# Mutational refinement of a minibinder against a winged helix-turn-helix regulator

The target was a winged helix-turn-helix transcriptional regulator from a Betaproteobacteria bacterium. The site lay across helices, strands and loops, combining nonpolar side chains with several basic and polar ones. The binder was a helical miniprotein of 87 residues.

Target sequence: MAARRKHPEMLAVLEQFRILFKSARRHYYHVERQAGISGAQLWALAEVAANPGVEVGHLARTLAIHQSTASNLLRRLQTQKLVSRKRQGKDQRSVQLFATGKGFRVLKGAPKPLIGVLQQALSDLPRRSLQVLHIHLGKVISAMKAKDLQARAIPLSLIE

Starting binder: MSKAEKVYKELYDVINGAVYFIIKQLGENSPEIKRKGKKLFKSLRNLRKEGASAETRVEEVKEALKDLIEDEDLLERYFRVLDLLLE

Folding the sequences together gives this model.
């Protein structure tokens, strides 16, 4: 039978997901076009600039990604001369990260928000709304028969 | 334009870009910091007109940051940022 429509609410929520996916994708396209780096690289650069001397481990925790992924992002930023690495003080065993002059120019010209449109929107939600959303998105993920839980630690700008 | 003139222009733009980011970060919810930032940018423009060195301009920024930042560790880290711009 052709009448297999479930709920108007299901179609409304589907539309919301389409808007979220398309909007985030468009933003990351603009970031790459205007700044020449990925959205994940831009967020990492902004974090280094806001926290001079930050170490790789702190950056990985802040971006909620694996340390190897953070190291790769930083290596790319270093190659583009957007960050520099300096040894810490007297013992020279810790590596501090600093944004370069070129890095600050990229931050000035980059599309805002620097952390990403979805990340900023979630950050702006009231805490109760975010908690309710977390519960219900968890239910959607649990109901999905095909899912990739490895995506948990992949930056949004790197997800195709 | 000579090589020396291109280097001076690029370094001026770099210093201003870094200062802009720092002031915007510090002044996100502080009209006082925004006001002091505008004053700093005016001072930097005047120093450029006078032909002041990049080192002199960085020192001007460092003095302004002492008035804006109470956290000594954060202040020292921004001083490192500014010094790296001269490299």
């Amino acid at each position: 039978m052709a009448a297999r429509r479930k709920h108007p609410e299901m179609l409304a929520v589907l539309e919301q997901f389409r808007i979220l996916f398309k909007s985030a994708r468009r933003h990351y396209y603009h970031v790459e076009r205007q700044a020449g780096i990925s959205g994940a690289q831009l967020w990492a650069l902004a974090e280094v600039a806001a926290n001079p001397g930050v170490e790789v481990g702190h950056l990985a925790r802040t971006l909620a990604i694996h340390q190897s992924t953070a190291s790769n992002l930083l290596r790319r930023l270093q190659t583009q001369k957007l960050v520099s690495r300096k040894r810490q003080g007297k013992d020279q065993r810790s590596v501090q990260l600093f944004a370069t002059g070129k890095g600050f120019r990229v931050l000035k010209g980059a599309p805002k928000p620097l952390i990403g449109v979805l990340q900023q929107a979630l950050s702006d939600l009231p805490r109760r709304s975010l908690q309710v959303l977390h519960i219900h998105l968890g239910k959607v993920i649990s109901a999905m028969k095909a899912k990739d839980l490895q995506a948990r630690a992949i930056p949004l700008s790197l997800i195709e | 334009m000579s090589k020396a003139e291109k280097v001076y222009k690029e370094l001026y733009d770099v210093i201003n870009g870094a200062v802009y980011f720092i002031i915007k970060q510090l002044g996100e919810n502080s009209p006082e910091i925004k006001r002091k930032g505008k004053k700093l940018f005016k001072s930097l423009r005047n120093l450029r007109k006078e032909g002041a060195s990049a080192e002199t301009r960085v020192e001007e920024v460092k003095e302004a940051l002492k008035d804006l930042i109470e956290d000594e560790d954060l202040l020292e880290r921004y001083f490192r940022v500014l010094d790296l711009l001269l490299e």

All structures were computed, and each mutation's effect was inferred from the predicted interface rather than measured.

Initially, the binder's first helix lay against target Ala49, Ala50, Gly101, Phe104, Arg105 and Leu107, while its fourth helix met target Pro52, Gly53, Lys86, Gln96, Phe98 and Phe104. Each round mutated the best design so far and was compared with it.

## Round 1: Lys9→Glu, Glu10→Asp and Leu84→Met

With Lys9→Glu, Glu10→Asp and Leu84→Met, the variant was predicted to bind more strongly than the starting design. In the binder's first helix, position 9 made no lasting contact either way, and the shorter Asp10 gave up a salt bridge to target Arg105, only grazing it. In the fourth helix, flexible Met84 rested against target Lys86 and Phe98, as leucine had. These contacts did not explain the gain. All three mutations were carried forward.

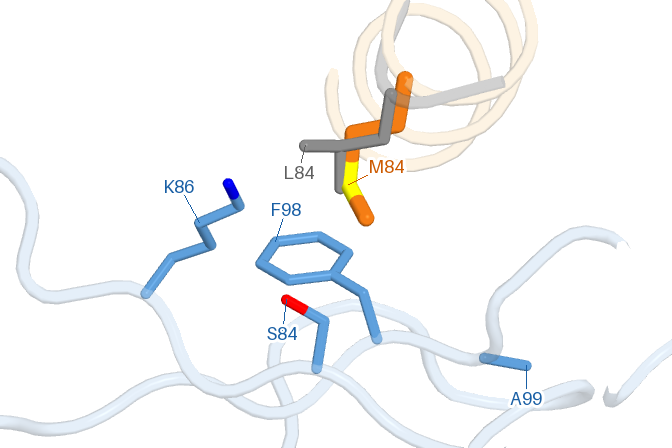
Leu84→Met beside target Lys86 and Phe98, with the old side chain gray, the new one orange and target residues blue. These views use one predicted model apiece and draw its polar contacts as dashes; a bond that most other predictions lack is treated as absent in the text.

## Round 2: Phe21→Trp, Arg77→Glu and Tyr78→Phe

When Phe21→Trp, Arg77→Glu and Tyr78→Phe were applied, predicted binding weakened sharply. Binder Phe21, in the first helix, had nestled among target Ala49, Ala50, Phe104 and Leu107, while Arg77 and Tyr78, in the fourth, lay against target Pro52. The variant could not be placed reliably. A larger ring, a reversed charge or a missing hydroxyl might each have contributed, and all three were discarded.

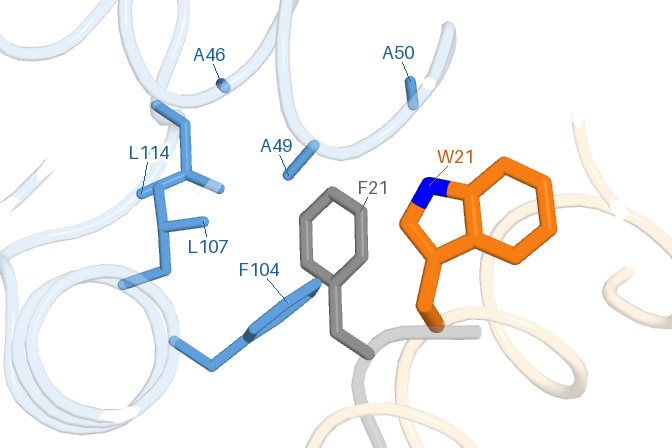
Phe21→Trp laid onto the earlier design's pose, near target Ala49, Ala50, Phe104 and Leu107.

## Round 3: Arg77→Met

In the presence of Arg77→Met alone, modelled binding appeared greatly diminished. Binder Arg77 had leaned on target Pro52, and without it no dependable pose emerged. Methionine is also long and flexible, so the loss suggested a need for arginine's charged head, which had hydrogen-bonded to the backbone of target Pro52 and Gly53 in the starting model. Arginine was retained.

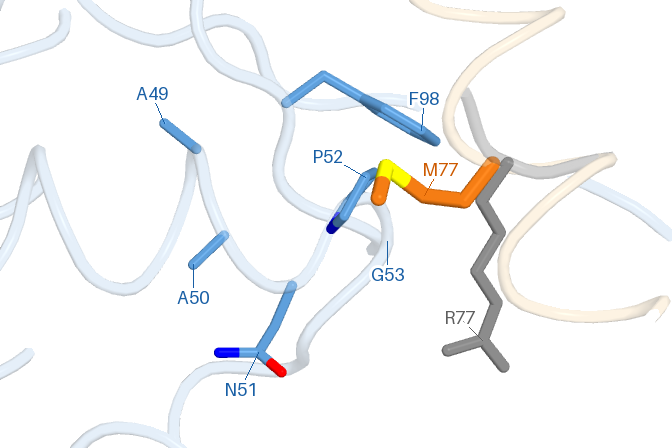
Arg77→Met laid onto the earlier design's pose, near target Asn51, Pro52 and Gly53.

## Round 4: Asn16→Thr, Ala18→Gln and Phe21→Met

Asn16→Thr, Ala18→Gln and Phe21→Met were evaluated together, and the prediction was strongly unfavorable. Along the binder's first helix, Asn16 had brushed target Lys108, Ala18 had sat against target Phe104, and Phe21 had covered the adjoining nonpolar patch. The new arrangement was too uncertain to interpret. A longer polar group beside Phe104 or the loss of the binder's ring could have disturbed that patch, but neither was tested alone. None was kept.

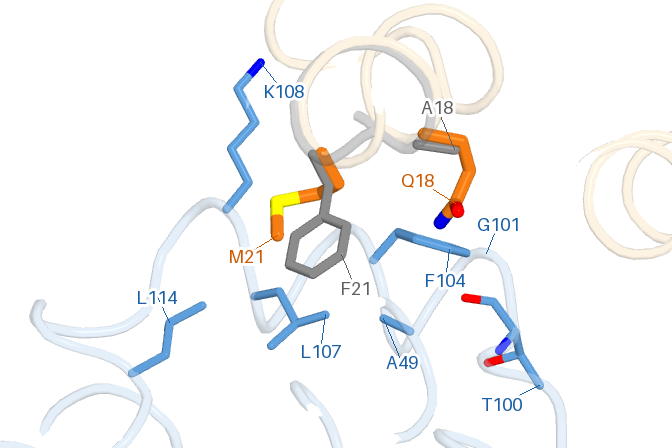
Phe21→Met and Ala18→Gln laid onto the earlier design's pose, near target Ala49, Phe104 and Leu107.

## Round 5: Tyr78→Phe, Arg80→Leu and Leu85→Gln

With Tyr78→Phe, Arg80→Leu and Leu85→Gln in its fourth helix, the binder was expected to bind worse. Phe78 still met target Pro52. Leu80 stayed against target Phe98 but could not reproduce arginine's hydrogen bond to target Gln96, and Gln85 lost leucine's faint contact with target Thr100 and Gly101. Elsewhere, binder Val14 and Phe21 gained contacts while Gln25 and Met84 lost some. The cost could not be assigned to one mutation, and the set was dropped.

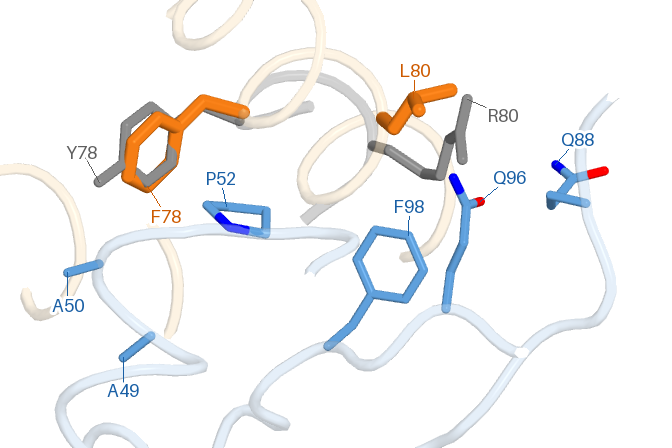
Tyr78→Phe and Arg80→Leu beside target Pro52, Gln96 and Phe98.

## Round 6: Gly17→Phe

The Gly17→Phe variant was predicted to bind more strongly than the best design so far. Lacking a side chain, binder Gly17 had scarcely reached target Phe104 and Lys108 from the first helix. The new ring settled against both, and against target Leu107. It probably filled vacant space and buried nonpolar surface, and replacing glycine may also have steadied the helix. Binder Val14 and Met84 gained contacts too, although Arg80 came close to the similarly charged target Lys86. Phe17 was carried forward.

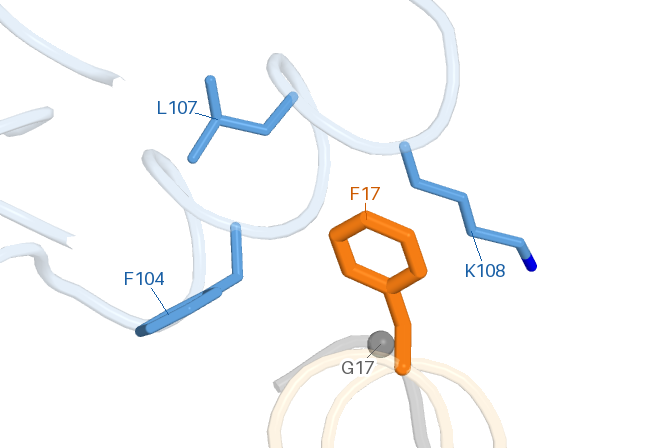
Gly17→Phe beside target Phe104, Leu107 and Lys108.

## Round 7: Leu26→Gln

When Leu26→Gln was applied, the computed interaction strengthened. Neither side chain at this first-helix position touched the target consistently, but the pose shifted. Binder Asp13 now lay against target Phe104 and Arg105 and formed a salt bridge with target Lys108. Meanwhile, binder Val14, Phe17 and Ala18 drew away from target Arg105, Lys108 and Phe104, respectively. The benefit therefore seemed indirect, perhaps arising from how the helix was seated. Gln26 was kept.

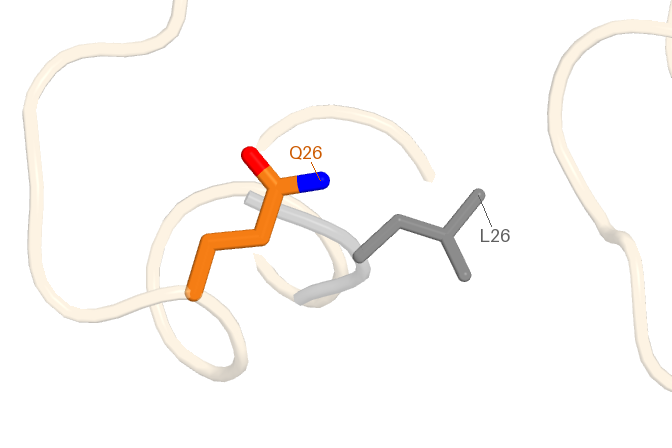
Leu26→Gln with the old binder laid onto the new pose, and no target residue close enough to be drawn.

## Round 8: Asp13→Ser, Tyr78→Leu and Leu85→Asn

In the presence of Asp13→Ser, Tyr78→Leu and Leu85→Asn, predicted binding appeared much reduced. No trustworthy pose was obtained. Serine removed the charge with which binder Asp13 had paired with target Lys108, and leucine lacked the hydroxyl of binder Tyr78, which by now hydrogen-bonded to the backbone of target Ala49. Binder Leu85 had only skimmed target Gly101. The individual effects were inseparable, and the variant was set aside.

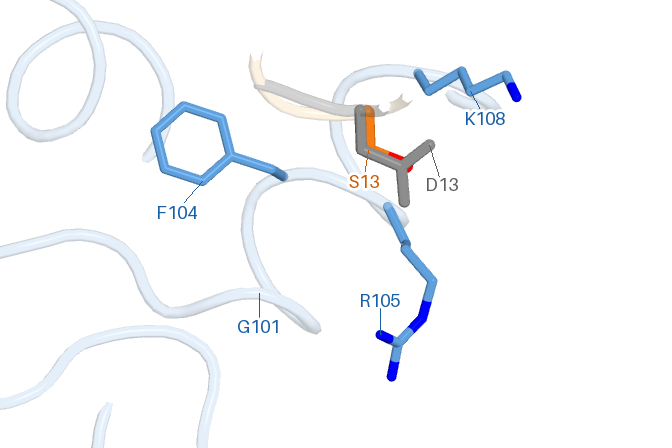
Asp13→Ser beside target Phe104, Arg105 and Lys108.

## Round 9: Arg77→Phe

Arg77→Phe was evaluated alone, and the computed verdict was strongly unfavorable. Binder Arg77 had rested on target Pro52 while hydrogen-bonding to target Asn51, whereas the variant had no well-defined placement. Aromatic rings often stack well on proline, but phenylalanine cannot donate a side-chain hydrogen bond. As with methionine, nonpolar bulk seemed insufficient for this loop, and arginine stayed.

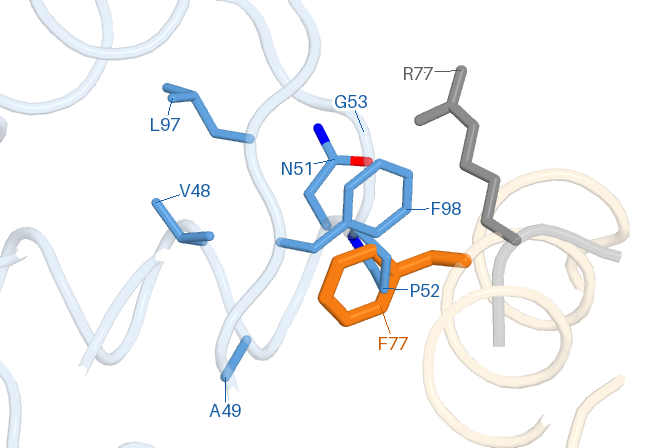
Arg77→Phe laid onto the earlier design's pose, near target Asn51, Pro52 and Gly53.

## Round 10: Val14→Met, Arg77→Ser and Tyr78→Val

With Val14→Met, Arg77→Ser and Tyr78→Val in place, the binder was expected to bind far worse. Binder Val14 had touched target Phe104, while Arg77 and Tyr78 had engaged target Ala49, Asn51 and Pro52. The modelled complex was unreliable. Serine and valine were probably too short to preserve those interactions, and the effect of Met14 remained unknown. All three were rejected.

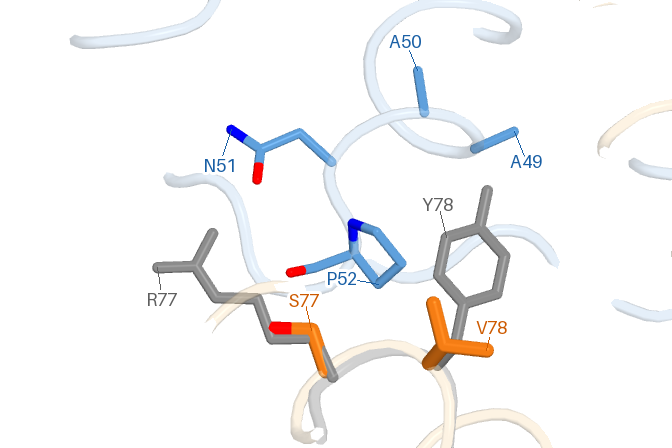
Tyr78→Val and Arg77→Ser laid onto the earlier design's pose, near target Ala49, Asn51 and Pro52.

## Round 11: Arg80→Ser

The Arg80→Ser variant was predicted to bind about as strongly as the best design so far. Binder Arg80 had hydrogen-bonded to target Gln96 and lain across target Phe98. Serine lost the bond and hardly reached the ring. Those contacts apparently added little overall, perhaps because they were offset by the positive charge of nearby target Lys86. With no gain, arginine was retained.

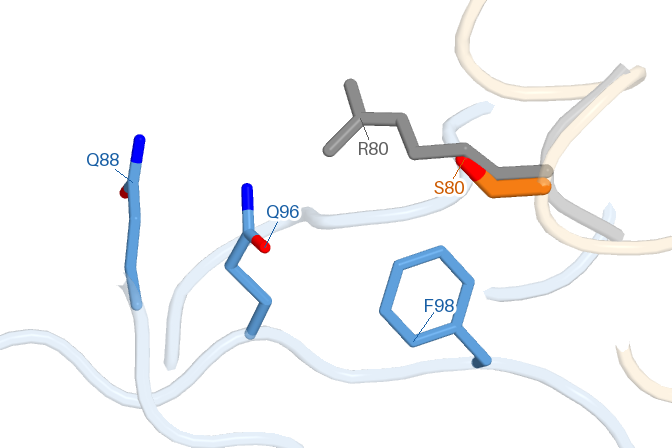
Arg80→Ser beside target Gln88, Gln96 and Phe98.

## Round 12: Asp13→Tyr, Ala18→Ile and Tyr20→Arg

When Asp13→Tyr, Ala18→Ile and Tyr20→Arg were applied to the first helix, modelled binding strengthened. Binder Tyr13 gave up the salt bridge but kept contact with target Phe104, Arg105 and Lys108, plausible partners for a ring that can lie against both aromatic and long basic side chains. Position 18 had no persistent contact before or after.

Binder Arg20 lost tyrosine's contacts with target Lys112 and Leu114 and approached the like charge of target Lys108. Binder Lys24 gained a hydrogen bond to target Gln120, while Phe17 left target Leu114. No mutation could be credited individually, and all three were carried forward.

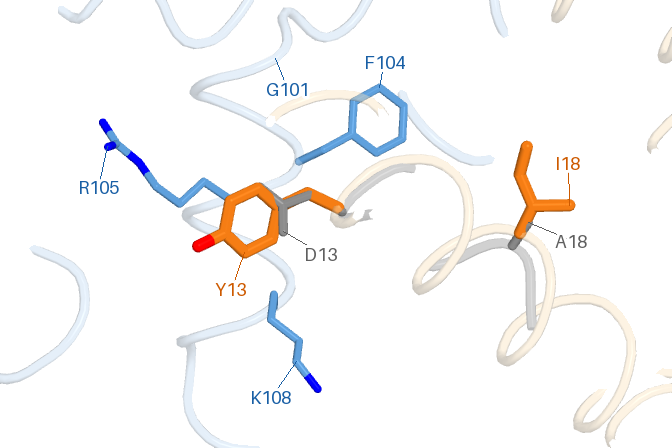
Asp13→Tyr and Ala18→Ile, with target Phe104, Arg105 and Lys108.

## Round 13: Tyr13→Thr, Leu74→Asn and Arg80→Glu

In the presence of Tyr13→Thr, Leu74→Asn and Arg80→Glu, predicted binding appeared severely diminished. The smaller binder Thr13 no longer reached target Arg105, and Asn74, in the fourth helix, lost leucine's light contact with target Ala50 and Pro52. Binder Glu80 stayed on target Phe98 but traded hydrogen bonds with target Gln88 and Gln96 for a salt bridge to target Lys86.

Binder Asp10 left target Gly101 and paired with target Arg105, while Tyr12 and Asn16 withdrew from target Lys108. The new charge pairs evidently did not compensate, and the set was discarded.

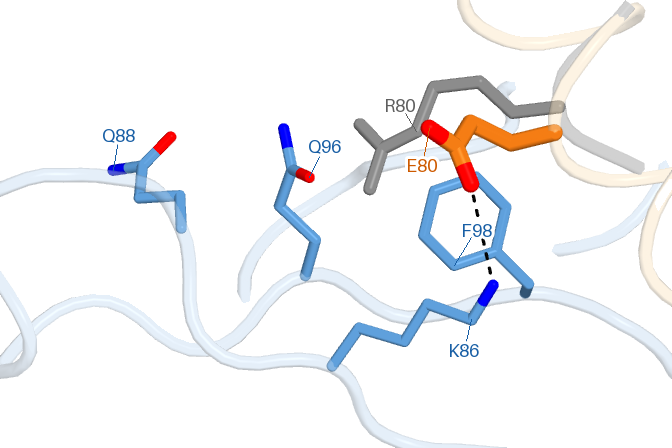
Arg80→Glu beside target Lys86, Gln88, Gln96 and Phe98.

## Round 14: Arg77→Lys, Tyr78→Arg and Leu85→Asn

Arg77→Lys, Tyr78→Arg and Leu85→Asn were evaluated together, and the prediction was heavily unfavorable. Binder Arg77 and Tyr78 had hydrogen-bonded to the backbone of target Pro52 and Ala49, respectively, with Leu85 just reaching target Gly101. No convincing pose remained. Lysine preserved the charge without arginine's flat head, but the accompanying mutations prevented a judgment on lysine itself. None was adopted.

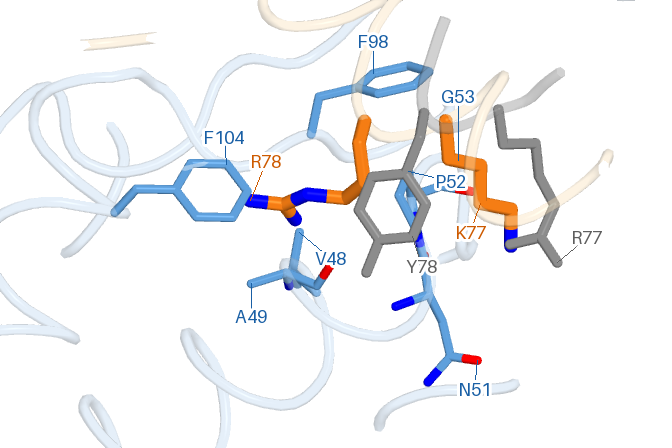
Tyr78→Arg and Arg77→Lys laid onto the earlier design's pose, near target Ala49, Asn51 and Pro52.

## Round 15: Phe21→Ile

With Phe21→Ile in place, the binder was expected to bind about the same. Binder Phe21 by now lay only against target Ala50, and isoleucine lost that contact, while binder Arg20 moved away from target Lys108. Binder Phe17 covered the patch that Phe21 had originally occupied, which probably made the older ring dispensable. The mutation was not adopted.

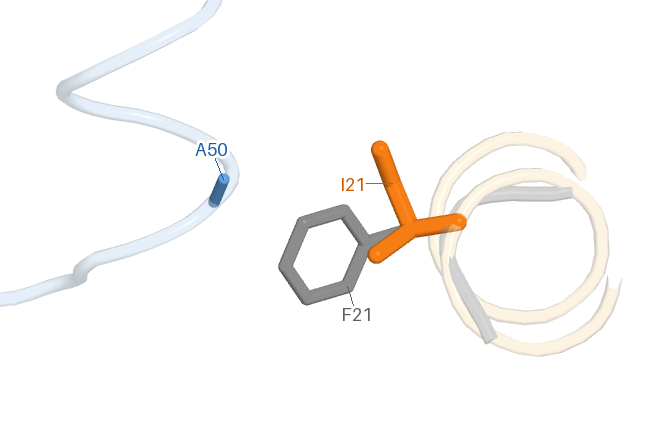
Phe21→Ile beside target Ala50.

## The final design and the target's preferences

The best design came from round 12 and was predicted to bind far better than the start, with a confidently modelled interface. It carried Lys9→Glu, Glu10→Asp, Asp13→Tyr, Gly17→Phe, Ala18→Ile, Tyr20→Arg, Leu26→Gln and Leu84→Met.

Final binder: MSKAEKVYEDLYYVINFIVRFIIKQQGENSPEIKRKGKKLFKSLRNLRKEGASAETRVEEVKEALKDLIEDEDLLERYFRVLDMLLE

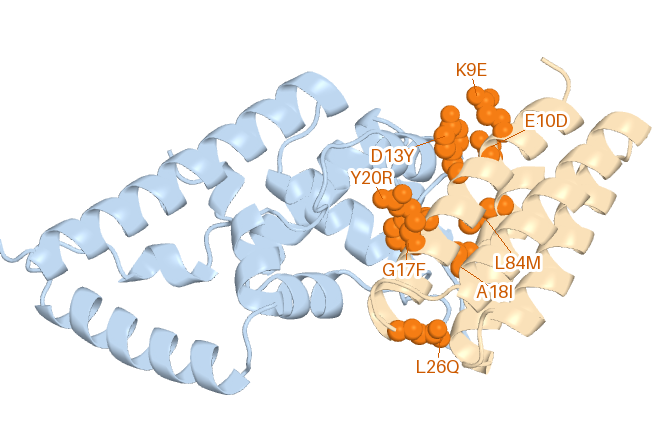
The final complex, with the target pale blue, the binder pale orange and side chains that differ from the start as orange spheres.

The predictions favored nonpolar cover for target Ala49, Ala50, Phe104 and Leu107, supplied by phenylalanine at binder position 17, with Val14 and Val81 also meeting Phe104. Tyrosine at binder position 13 suited target Phe104, Arg105 and Lys108, although it was never tested alone. Away from the interface, glutamine was preferred to leucine at binder position 26.

At the target's Pro52 loop, the predictions favored arginine at binder position 77, probably for its combination of reach and hydrogen bonding. They also supported keeping Tyr78, though it was only ever changed alongside other residues. Binder Met84 and Glu87 completed the interface at target Phe98 and Lys86, while position 80 tolerated serine and, with Phe17 present, position 21 tolerated isoleucine.

The predictions argued against nonpolar replacements for binder Arg77, against leaving glycine at position 17, and against assuming that an added salt bridge would offset lost packing.